# Side-chain replacements in a minibinder against a Bacteroidales DUF86 protein

The starting design was an 82-residue minibinder that laid two helices against its target, a DUF86 domain-containing protein from Bacteroidales. All structures and binding outcomes described here are computational estimates, and none was measured.

Target sequence: MESTLKEEILDKFLQLSESISIIEDRCKNIQNVDDFLLSPWGMTVLDACIMRIQVIGETIKAIDDKTQRSFFKDYPQVPWAKVIGLRNIISHEYANIDYEIIWVVITKHLPPLKETVENIIKDLS

Starting binder sequence: DDEEEELLRLLEAEKREAFRAYRGAHAAYRAIEAEIEARGGRPTPAQRARRERKERDMNEKLEVLKTVIYALRELKRRRAAR

Predicted structure:
Amino acid sequence: MESTLKEEILDKFLQLSESISIIEDRCKNIQNVDDFLLSPWGMTVLDACIMRIQVIGETIKAIDDKTQRSFFKDYPQVPWAKVIGLRNIISHEYANIDYEIIWVVITKHLPPLKETVENIIKDLS
Amino acid sequence: DDEEEELLRLLEAEKREAFRAYRGAHAAYRAIEAEIEARGGRPTPAQRARRERKERDMNEKLEVLKTVIYALRELKRRRAAR
């Protein structure tokens, strides 16, 4: 892989790792889905997480585009197409976001994504 | 039973509706807070009045949502204990 492309991709994976860490930090005191709903602070956290999940999807899409949709074939343990689809969580297809889905993303899907992202960073470094 | 299943379905629907209303009111409150922040945190009398109204609206919708959430928790607790 070209050195310039490798550096650009590495930068984007570092952004991914940071975005996931931000979500984890914001949610450190969220113990169940209702904690988002029971206070104005919880709602602020929920909205921030939704925005960051969109950023994650956009970043993965950008990597997929820059690598001609070939890079993620080496990491099939993550459903990259589904993660890219999260970009639309607020927009046309998912205008009424289900906070239960957001909770499942944060608690079930982000941890294995982070593990794979960290392995990719190591591989590219 | 059938009555409990129907109540669960109704409360889940009410929760979704209350959430949408609360999220909208919360966003409206955040918007007036951002307007005031853009003025260095010094609201005009009109902005102060709007903030108070938006806060009341948000709090009223939050109380509705809390009521539904607690009703759902109690119903689910009773069903799990059977």

On binder helix 1, Phe19 rested against target Leu37, Met43, Leu46 and Tyr99, while Tyr22, Arg23 and His26 gathered around target Met43. On helix 2, Met58, Leu62, Lys66 and Ile69 covered target Leu37, Leu38 and Pro40. Salt bridges joined binder Lys15 and Arg73 to target Asp34, and binder Arg23 to target Asp47. Each design was made from, and compared with, the best one up to that point, called the parent sequence.

## Y22Q/R30Q/M58F

With Y22Q/R30Q/M58F, the modelled interaction became weaker. Binder Tyr22 had hydrogen-bonded to the target Ser39 backbone and leaned on Met43, Arg30 had grazed target Thr44, and Met58 had met target Pro40. The design could not be placed reliably on the target, so no contact explained the loss, and it was dropped.

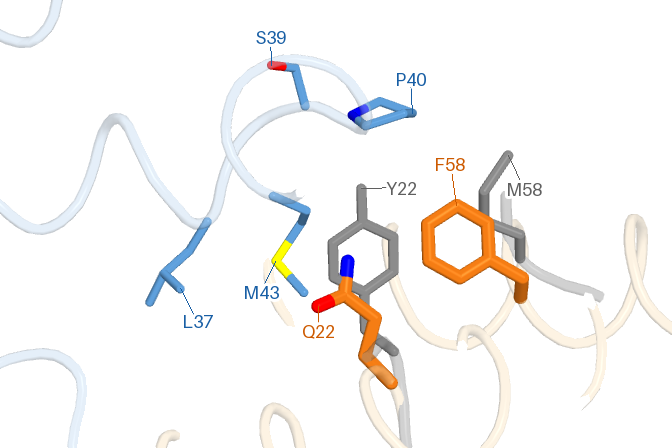
Y22Q and M58F near target Leu37, Ser39, Pro40 and Met43, with old side chains gray, new ones orange and target residues blue. The close-ups each come from a single predicted structure, whose polar contacts are dashed; only those that persist from model to model count as bonds in the text.

## Y22F

The helix 1 replacement Y22F made the modelled interaction far stronger. Removing the hydroxyl cost the hydrogen bond to the target Ser39 backbone, but the ring now lay against Ser39 and Pro40 as well as Met43. Nonpolar contact apparently suited this patch better than the hydrogen bond had. Y22F entered the parent sequence.

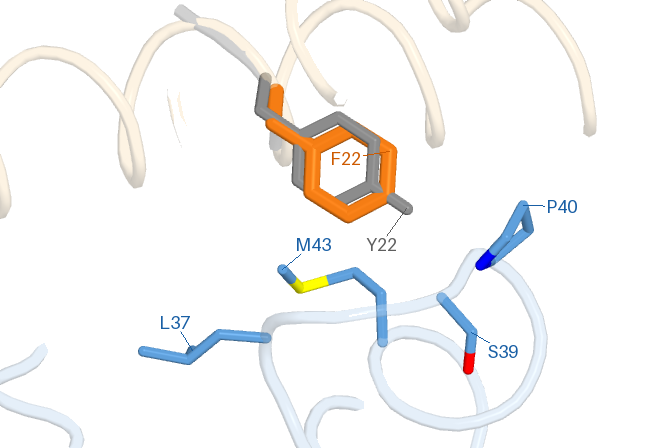
Y22F beside target Leu37, Ser39, Pro40 and Met43.

## F22L/R30K/I69L

After F22L/R30K/I69L, the modelled interface deteriorated sharply. The replacements kept each side chain's general character, yet removed the ring over target Ser39, Pro40 and Met43, altered the charged group near Thr44 and reshaped the helix 2 contact with Leu37 and Leu38. No dependable binding arrangement emerged to show which mattered, and none was kept.

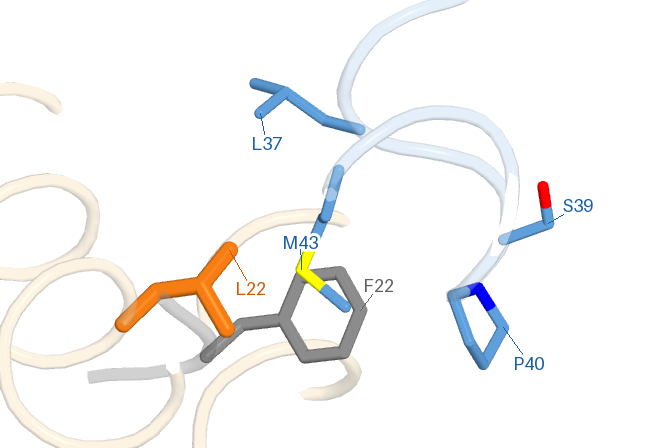
F22L with target Leu37, Ser39, Pro40 and Met43.

## K15R/H26Y/L65R

K15R/H26Y/L65R was expected to hurt binding greatly and was discarded. Binder Lys15 had paired with target Asp34, His26 had hydrogen-bonded to target Thr44 and the Pro40 backbone, and Leu65 had touched target Leu37. A charge beside that leucine or a larger ring at binder position 26 may have fitted poorly, but the predicted complex was too uncertain to tell.

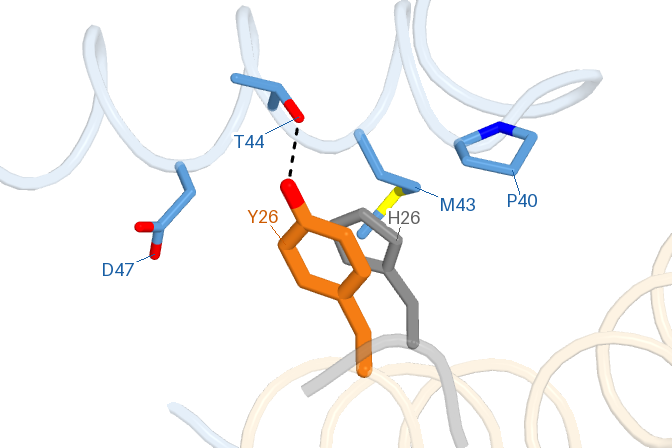
H26Y near target Pro40, Met43, Thr44 and Asp47.

## L62F

On helix 2, L62F left the modelled interaction far weaker. Binder Leu62 had fitted against target Leu38, Ser39 and Pro40, whereas the phenylalanine design had no well-defined placement. The larger ring may have lacked room in this parent sequence, which retained leucine.

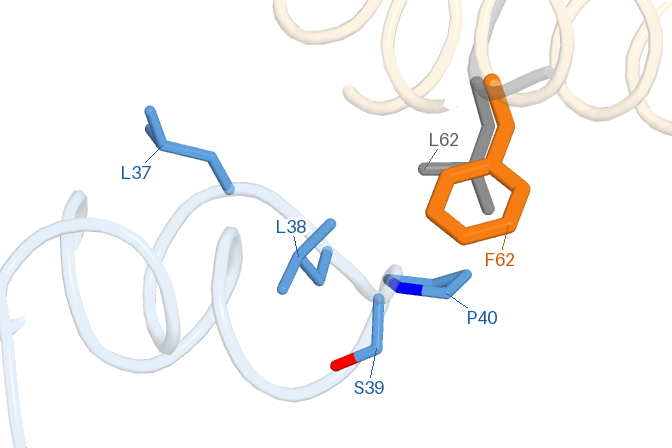
L62F, laid onto the earlier design's pose, beside target Leu37, Leu38, Ser39 and Pro40.

## R23W

With R23W on helix 1, the modelled interface deteriorated severely. Binder Arg23 had formed a salt bridge with target Asp47, contacted Met43 and Tyr94, and hydrogen-bonded to the Tyr94 backbone. Tryptophan cannot supply that charge, and its own contacts could not be assigned with confidence. The parent sequence was unchanged.

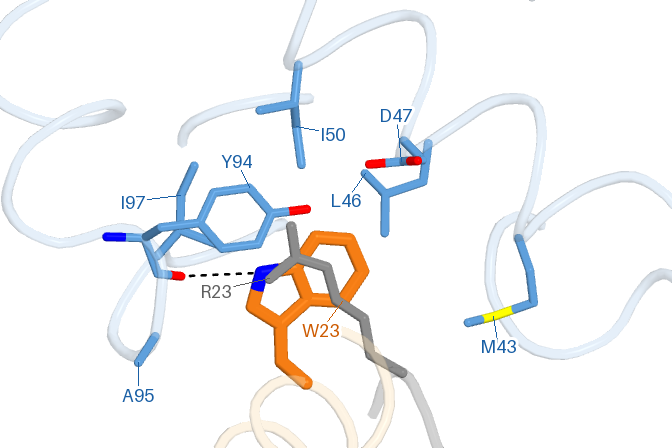
R23W among target Met43, Leu46, Asp47, Ile50, Tyr94, Ala95 and Ile97.

## F22A/R23W

The pair F22A/R23W strengthened the modelled interaction. Binder Trp23 gave up the salt bridge but kept the hydrogen bond to the target Tyr94 backbone, and nestled among Met43, Leu46, Asp47, Ile50, Tyr94, Ala95 and Ile97. Binder Ala22 touched only target Met43. Elsewhere, Phe19 gained target Ile97, and Leu62 exchanged target Leu38 for Met43.

This design differed from R23W alone only at position 22, so the value of tryptophan depended on its neighbour. A small residue there plausibly let the broad indole ring settle into this largely hydrophobic pocket. Both replacements were carried forward.

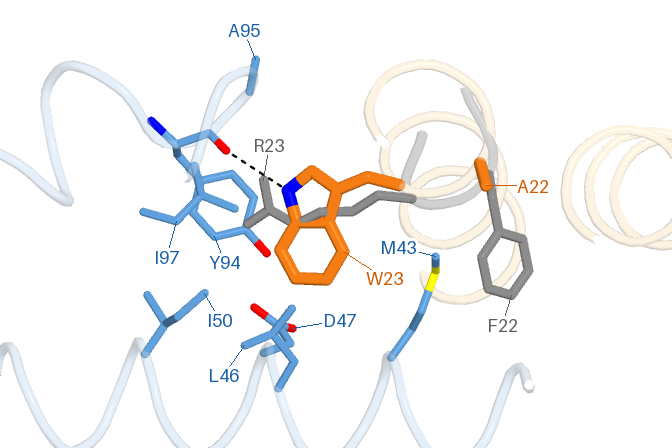
R23W and F22A with target Met43, Leu46, Asp47, Ile50, Tyr94, Ala95 and Ile97.

## K66Q

K66Q left the modelled interaction about as strong as before. On helix 2, glutamine preserved the contact with target Leu38 and added a hydrogen bond to its backbone. Such a bond may gain little when it merely replaces one to water. Lys66 was retained.

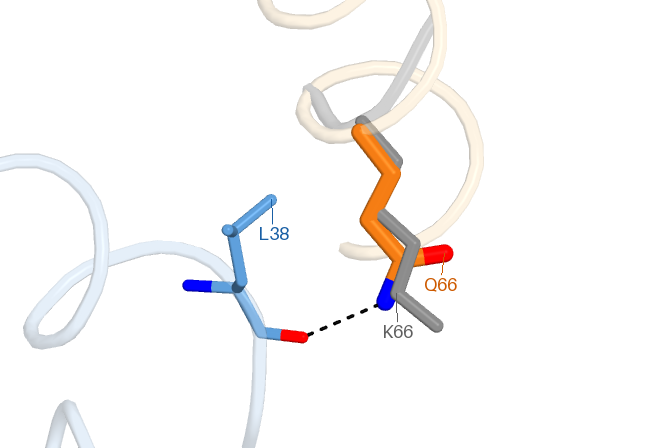
K66Q next to target Leu38.

## R30F/L62I/I69K

R30F/L62I/I69K made the modelled interaction much weaker and was not adopted. Binder Phe30 only brushed target Thr44, and Ile62 added target Leu38 to its contacts. Lys69 abandoned the nonpolar contacts with target Leu37 and Leu38 to pair with Asp34, while binder Lys15 lost both Asp34 and target Tyr99. The backbone hydrogen bond of binder His26 moved from target Pro40 to Thr44. The new lysine may have displaced an existing salt bridge, although its effect was not isolated.

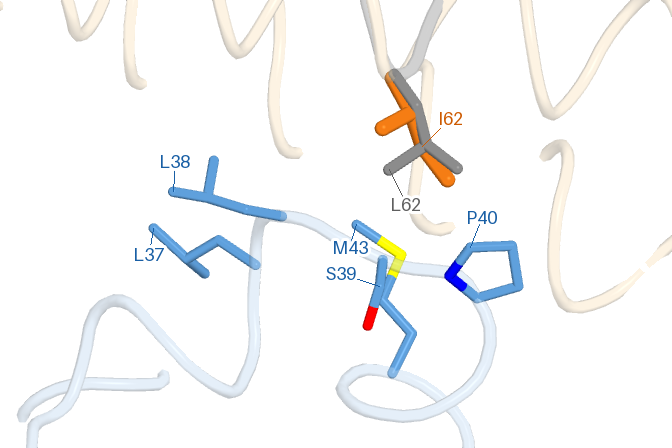
L62I near target Leu37, Leu38, Ser39, Pro40 and Met43.

## K54L/L62F/V64P

With K54L/L62F/V64P, all on helix 2, the modelled interface improved. Binder Phe62 reached target Leu38 in addition to Ser39, Pro40 and Met43, while Arg30 settled against target Thr44 and Ile69 gained target Asp34. Positions 54 and 64 had no lasting target contact before or after.

L62F alone had been very unfavorable. The intervening F22A/R23W may have made room for the ring, or Pro64, a residue that tends to bend helices, may have repositioned it. The credit could not be divided, and all three replacements joined the parent sequence.

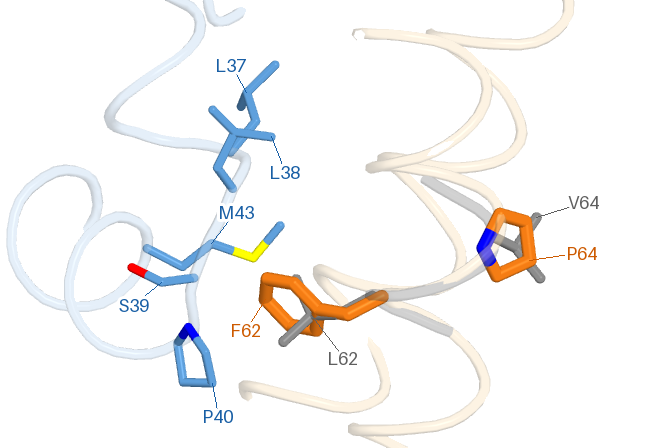
L62F and V64P with target Leu37, Leu38, Ser39, Pro40 and Met43.

## R16F

R16F was expected neither to help nor to hurt appreciably. On helix 1, a glancing contact with target Tyr99 gave way to a ring against target Asn96. This polar loop residue probably offered phenylalanine little hydrophobic surface to bury, and the replacement was not kept.

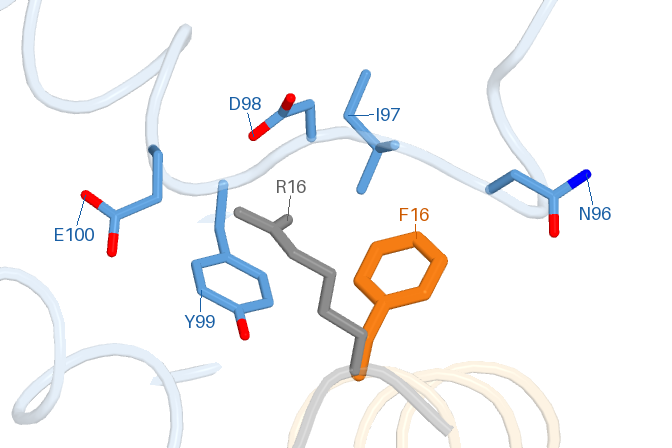
R16F beside target Asn96, Ile97, Asp98, Tyr99 and Glu100.

## E3A/F62R

The modelled interaction under E3A/F62R became weaker, and the parent sequence stood. Binder position 3 had no steady contact with the target in either form. Arg62 held target Ser39 and Pro40 but lost Leu38 and Met43, and binder His26 lost its hold on Pro40 and its hydrogen bond to target Thr44. Placing a charge on this mostly nonpolar surface was the likelier cause.

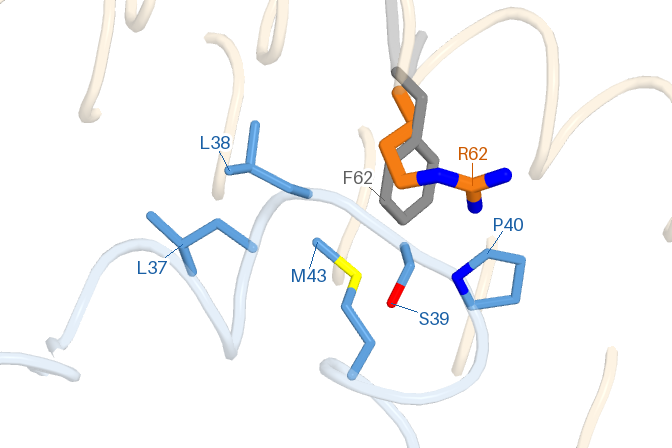
F62R near target Leu37, Leu38, Ser39, Pro40 and Met43.

## A22Y

Restoring the original tyrosine through A22Y caused the modelled interface to deteriorate greatly. The ring made fuller contact with target Met43 than alanine had, but binder His26 came away from target Pro40, and Arg30 lost a hydrogen bond to target Thr44. As with Phe22, an aromatic ring seemed incompatible with the neighbouring Trp23. Ala22 stayed.

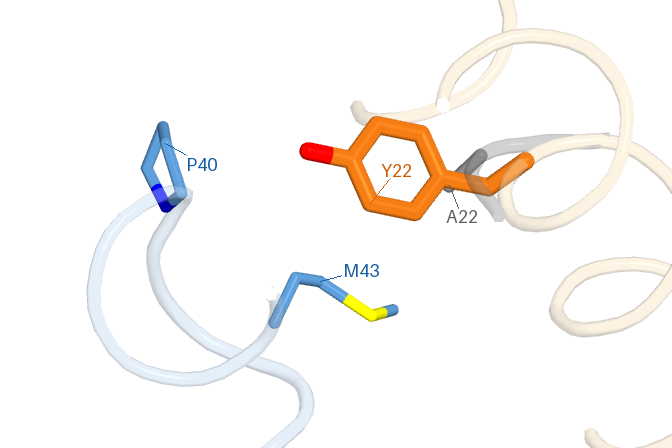
A22Y beside target Pro40 and Met43.

## K15A/W23H/R30V

K15A/W23H/R30V gave a far weaker modelled interaction and was set aside. Binder His23 hydrogen-bonded to target Asp47 and touched Met43, but vacated the rest of the tryptophan pocket. Ala15 could not pair with target Asp34, and Val30 no longer held target Thr44. All three shorter side chains shed helix 1 contacts, so each may have contributed.

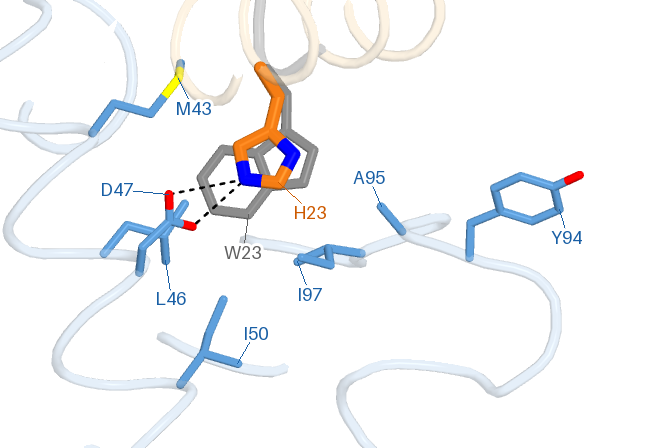
W23H among target Met43, Leu46, Asp47, Ile50, Tyr94, Ala95 and Ile97.

## H26S

After H26S, the modelled interaction was essentially unchanged in strength. Serine, on helix 1, touched only target Met43 and lacked the histidine's hydrogen bonds to Pro40 and Thr44. Binder Arg30 switched its hydrogen bond from target Thr44 to Tyr94 and gained contact with Asp47, which may have compensated. The parent sequence kept His26.

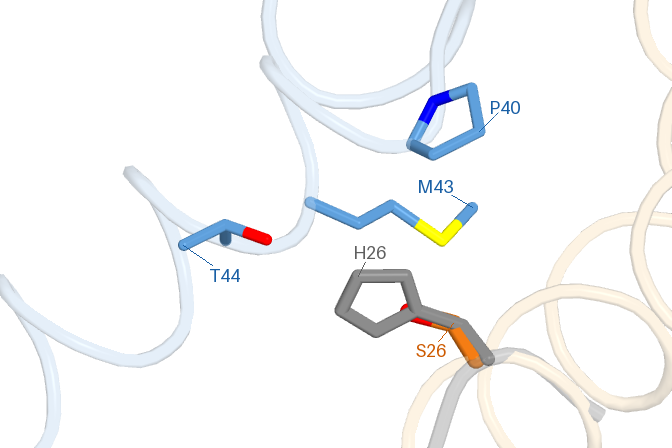
H26S with target Pro40, Met43 and Thr44.

## F19S

The helix 1 replacement F19S was expected to hurt binding severely. Phenylalanine had spanned target Leu37, Met43, Leu46, Ile97 and Tyr99, whereas serine scarcely reached Tyr99. Binder Trp23 gained target Leu37 and a hydrogen bond to Tyr99, but lost Ile50 and its bond to the Tyr94 backbone. Phe19, which was retained, thus appeared both to cover a hydrophobic patch and to keep the tryptophan in position.

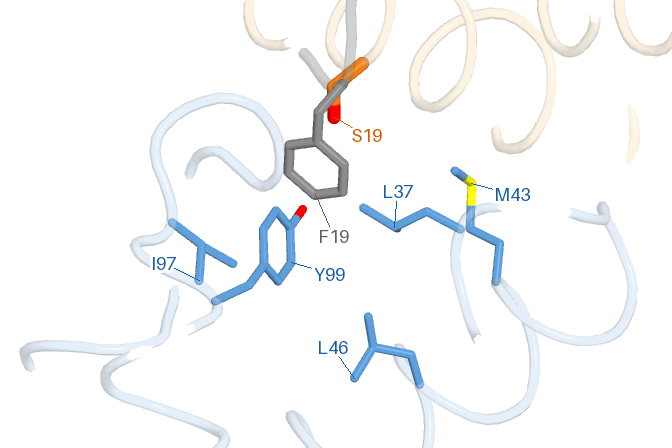
F19S among target Leu37, Met43, Leu46, Ile97 and Tyr99.

## R30D/Y70N/R73L

With R30D/Y70N/R73L, the modelled interface deteriorated. Binder Asp30 lost the arginine's hold on target Thr44 and brought a negative charge close to Asp47. On helix 2, Asn70 lost contact with target Leu38, and Leu73 could not form the salt bridge to target Asp34. A poorer charge match was a plausible cause, though the replacements were not separated. None was carried forward.

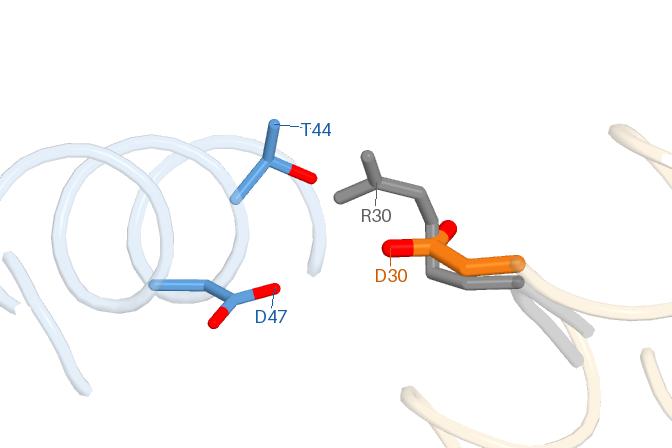
R30D near target Thr44 and Asp47.

## K15F/R20Y/W23Y

K15F/R20Y/W23Y, all on helix 1, weakened the modelled interaction by a wide margin. Binder Phe15 met target Leu37 and Tyr99 at the cost of the Asp34 salt bridge, and Tyr20 rested on target Ala95. Tyr23 hydrogen-bonded to target Asp47 but otherwise reached only Met43 and Tyr94. Binder Phe19 also lost target Met43, Leu46 and Tyr99, suggesting that the new rings disturbed the central packing. The design was dropped.

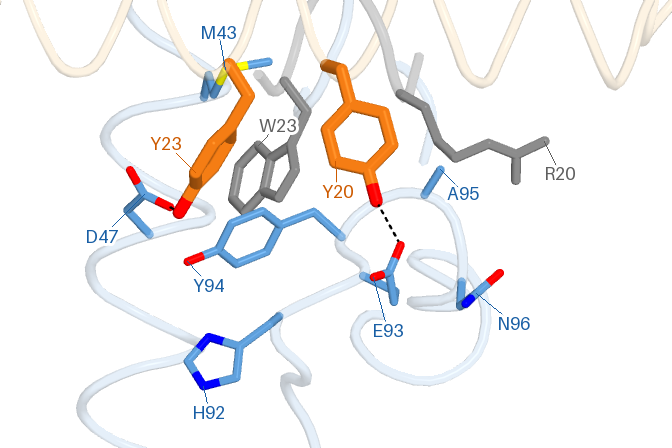
W23Y and R20Y with target Met43, Asp47 and the stretch from His92 to Asn96.

## W23A/K66Q

W23A/K66Q was expected to hurt binding and was not adopted. Binder Ala23 touched only target Tyr94, Arg20 gained target Ala95, and Arg30 sat less closely against target Thr44. Gln66 again hydrogen-bonded to the target Leu38 backbone. Because K66Q had been neutral in an earlier parent sequence, the emptied tryptophan pocket probably accounted for the loss.

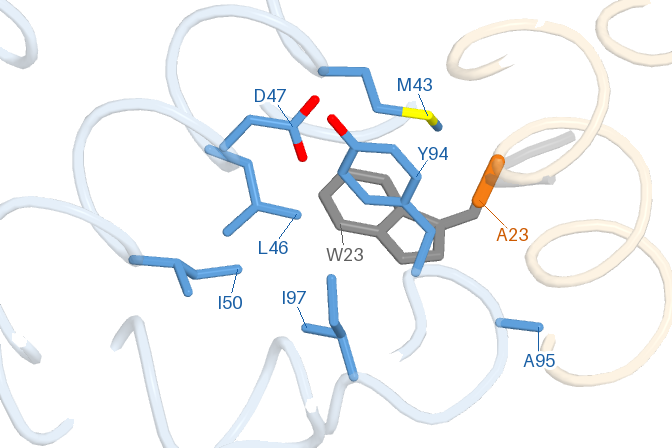
W23A among target Met43, Leu46, Asp47, Ile50, Tyr94, Ala95 and Ile97.

## The final design and what the predictions favor

The best design carried Y22A/R23W/K54L/L62F/V64P relative to the start. Its interface was predicted with confidence, and its modelled interaction was far stronger than that of the starting design.

Final binder sequence: DDEEEELLRLLEAEKREAFRAAWGAHAAYRAIEAEIEARGGRPTPAQRARRERLERDMNEKFEPLKTVIYALRELKRRRAAR

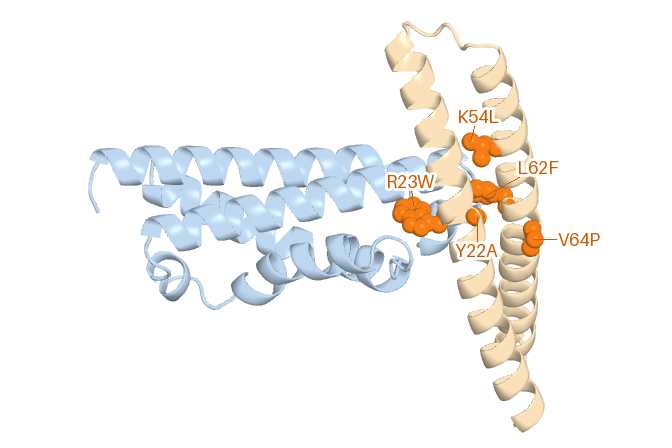
The whole final complex, with the target pale blue, the binder pale orange and side chains that differ from the start as orange spheres.

The predictions favor an aromatic core on binder helix 1, with Phe19 over target Leu37, Met43, Leu46, Ile97 and Tyr99, and Trp23 between the target's Met43 helix and Tyr94 loop. Tryptophan was favored with a small alanine at position 22. On helix 2, they favor nonpolar cover for target Leu37, Leu38 and Pro40, supplied mainly by Met58, Phe62, Leu65, Ile69 and Tyr70, although Phe62 was favored only alongside Ala22, Trp23, Leu54 and Pro64. Around this core, they favor positive side chains, with binder Lys15 and Arg73 at target Asp34 and Arg30 near target Thr44 and Asp47, though that evidence came from combined replacements. Binder positions 16, 26 and 66 each tolerated a replacement without gain.

The predictions argue against shrinking binder Phe19 or Trp23, placing an aromatic residue at position 22 beside Trp23, or trading hydrophobic contact for a hydrogen bond. Less directly, they also disfavor charges at binder positions 62, 65 and 69, and an acidic side chain near target Asp47.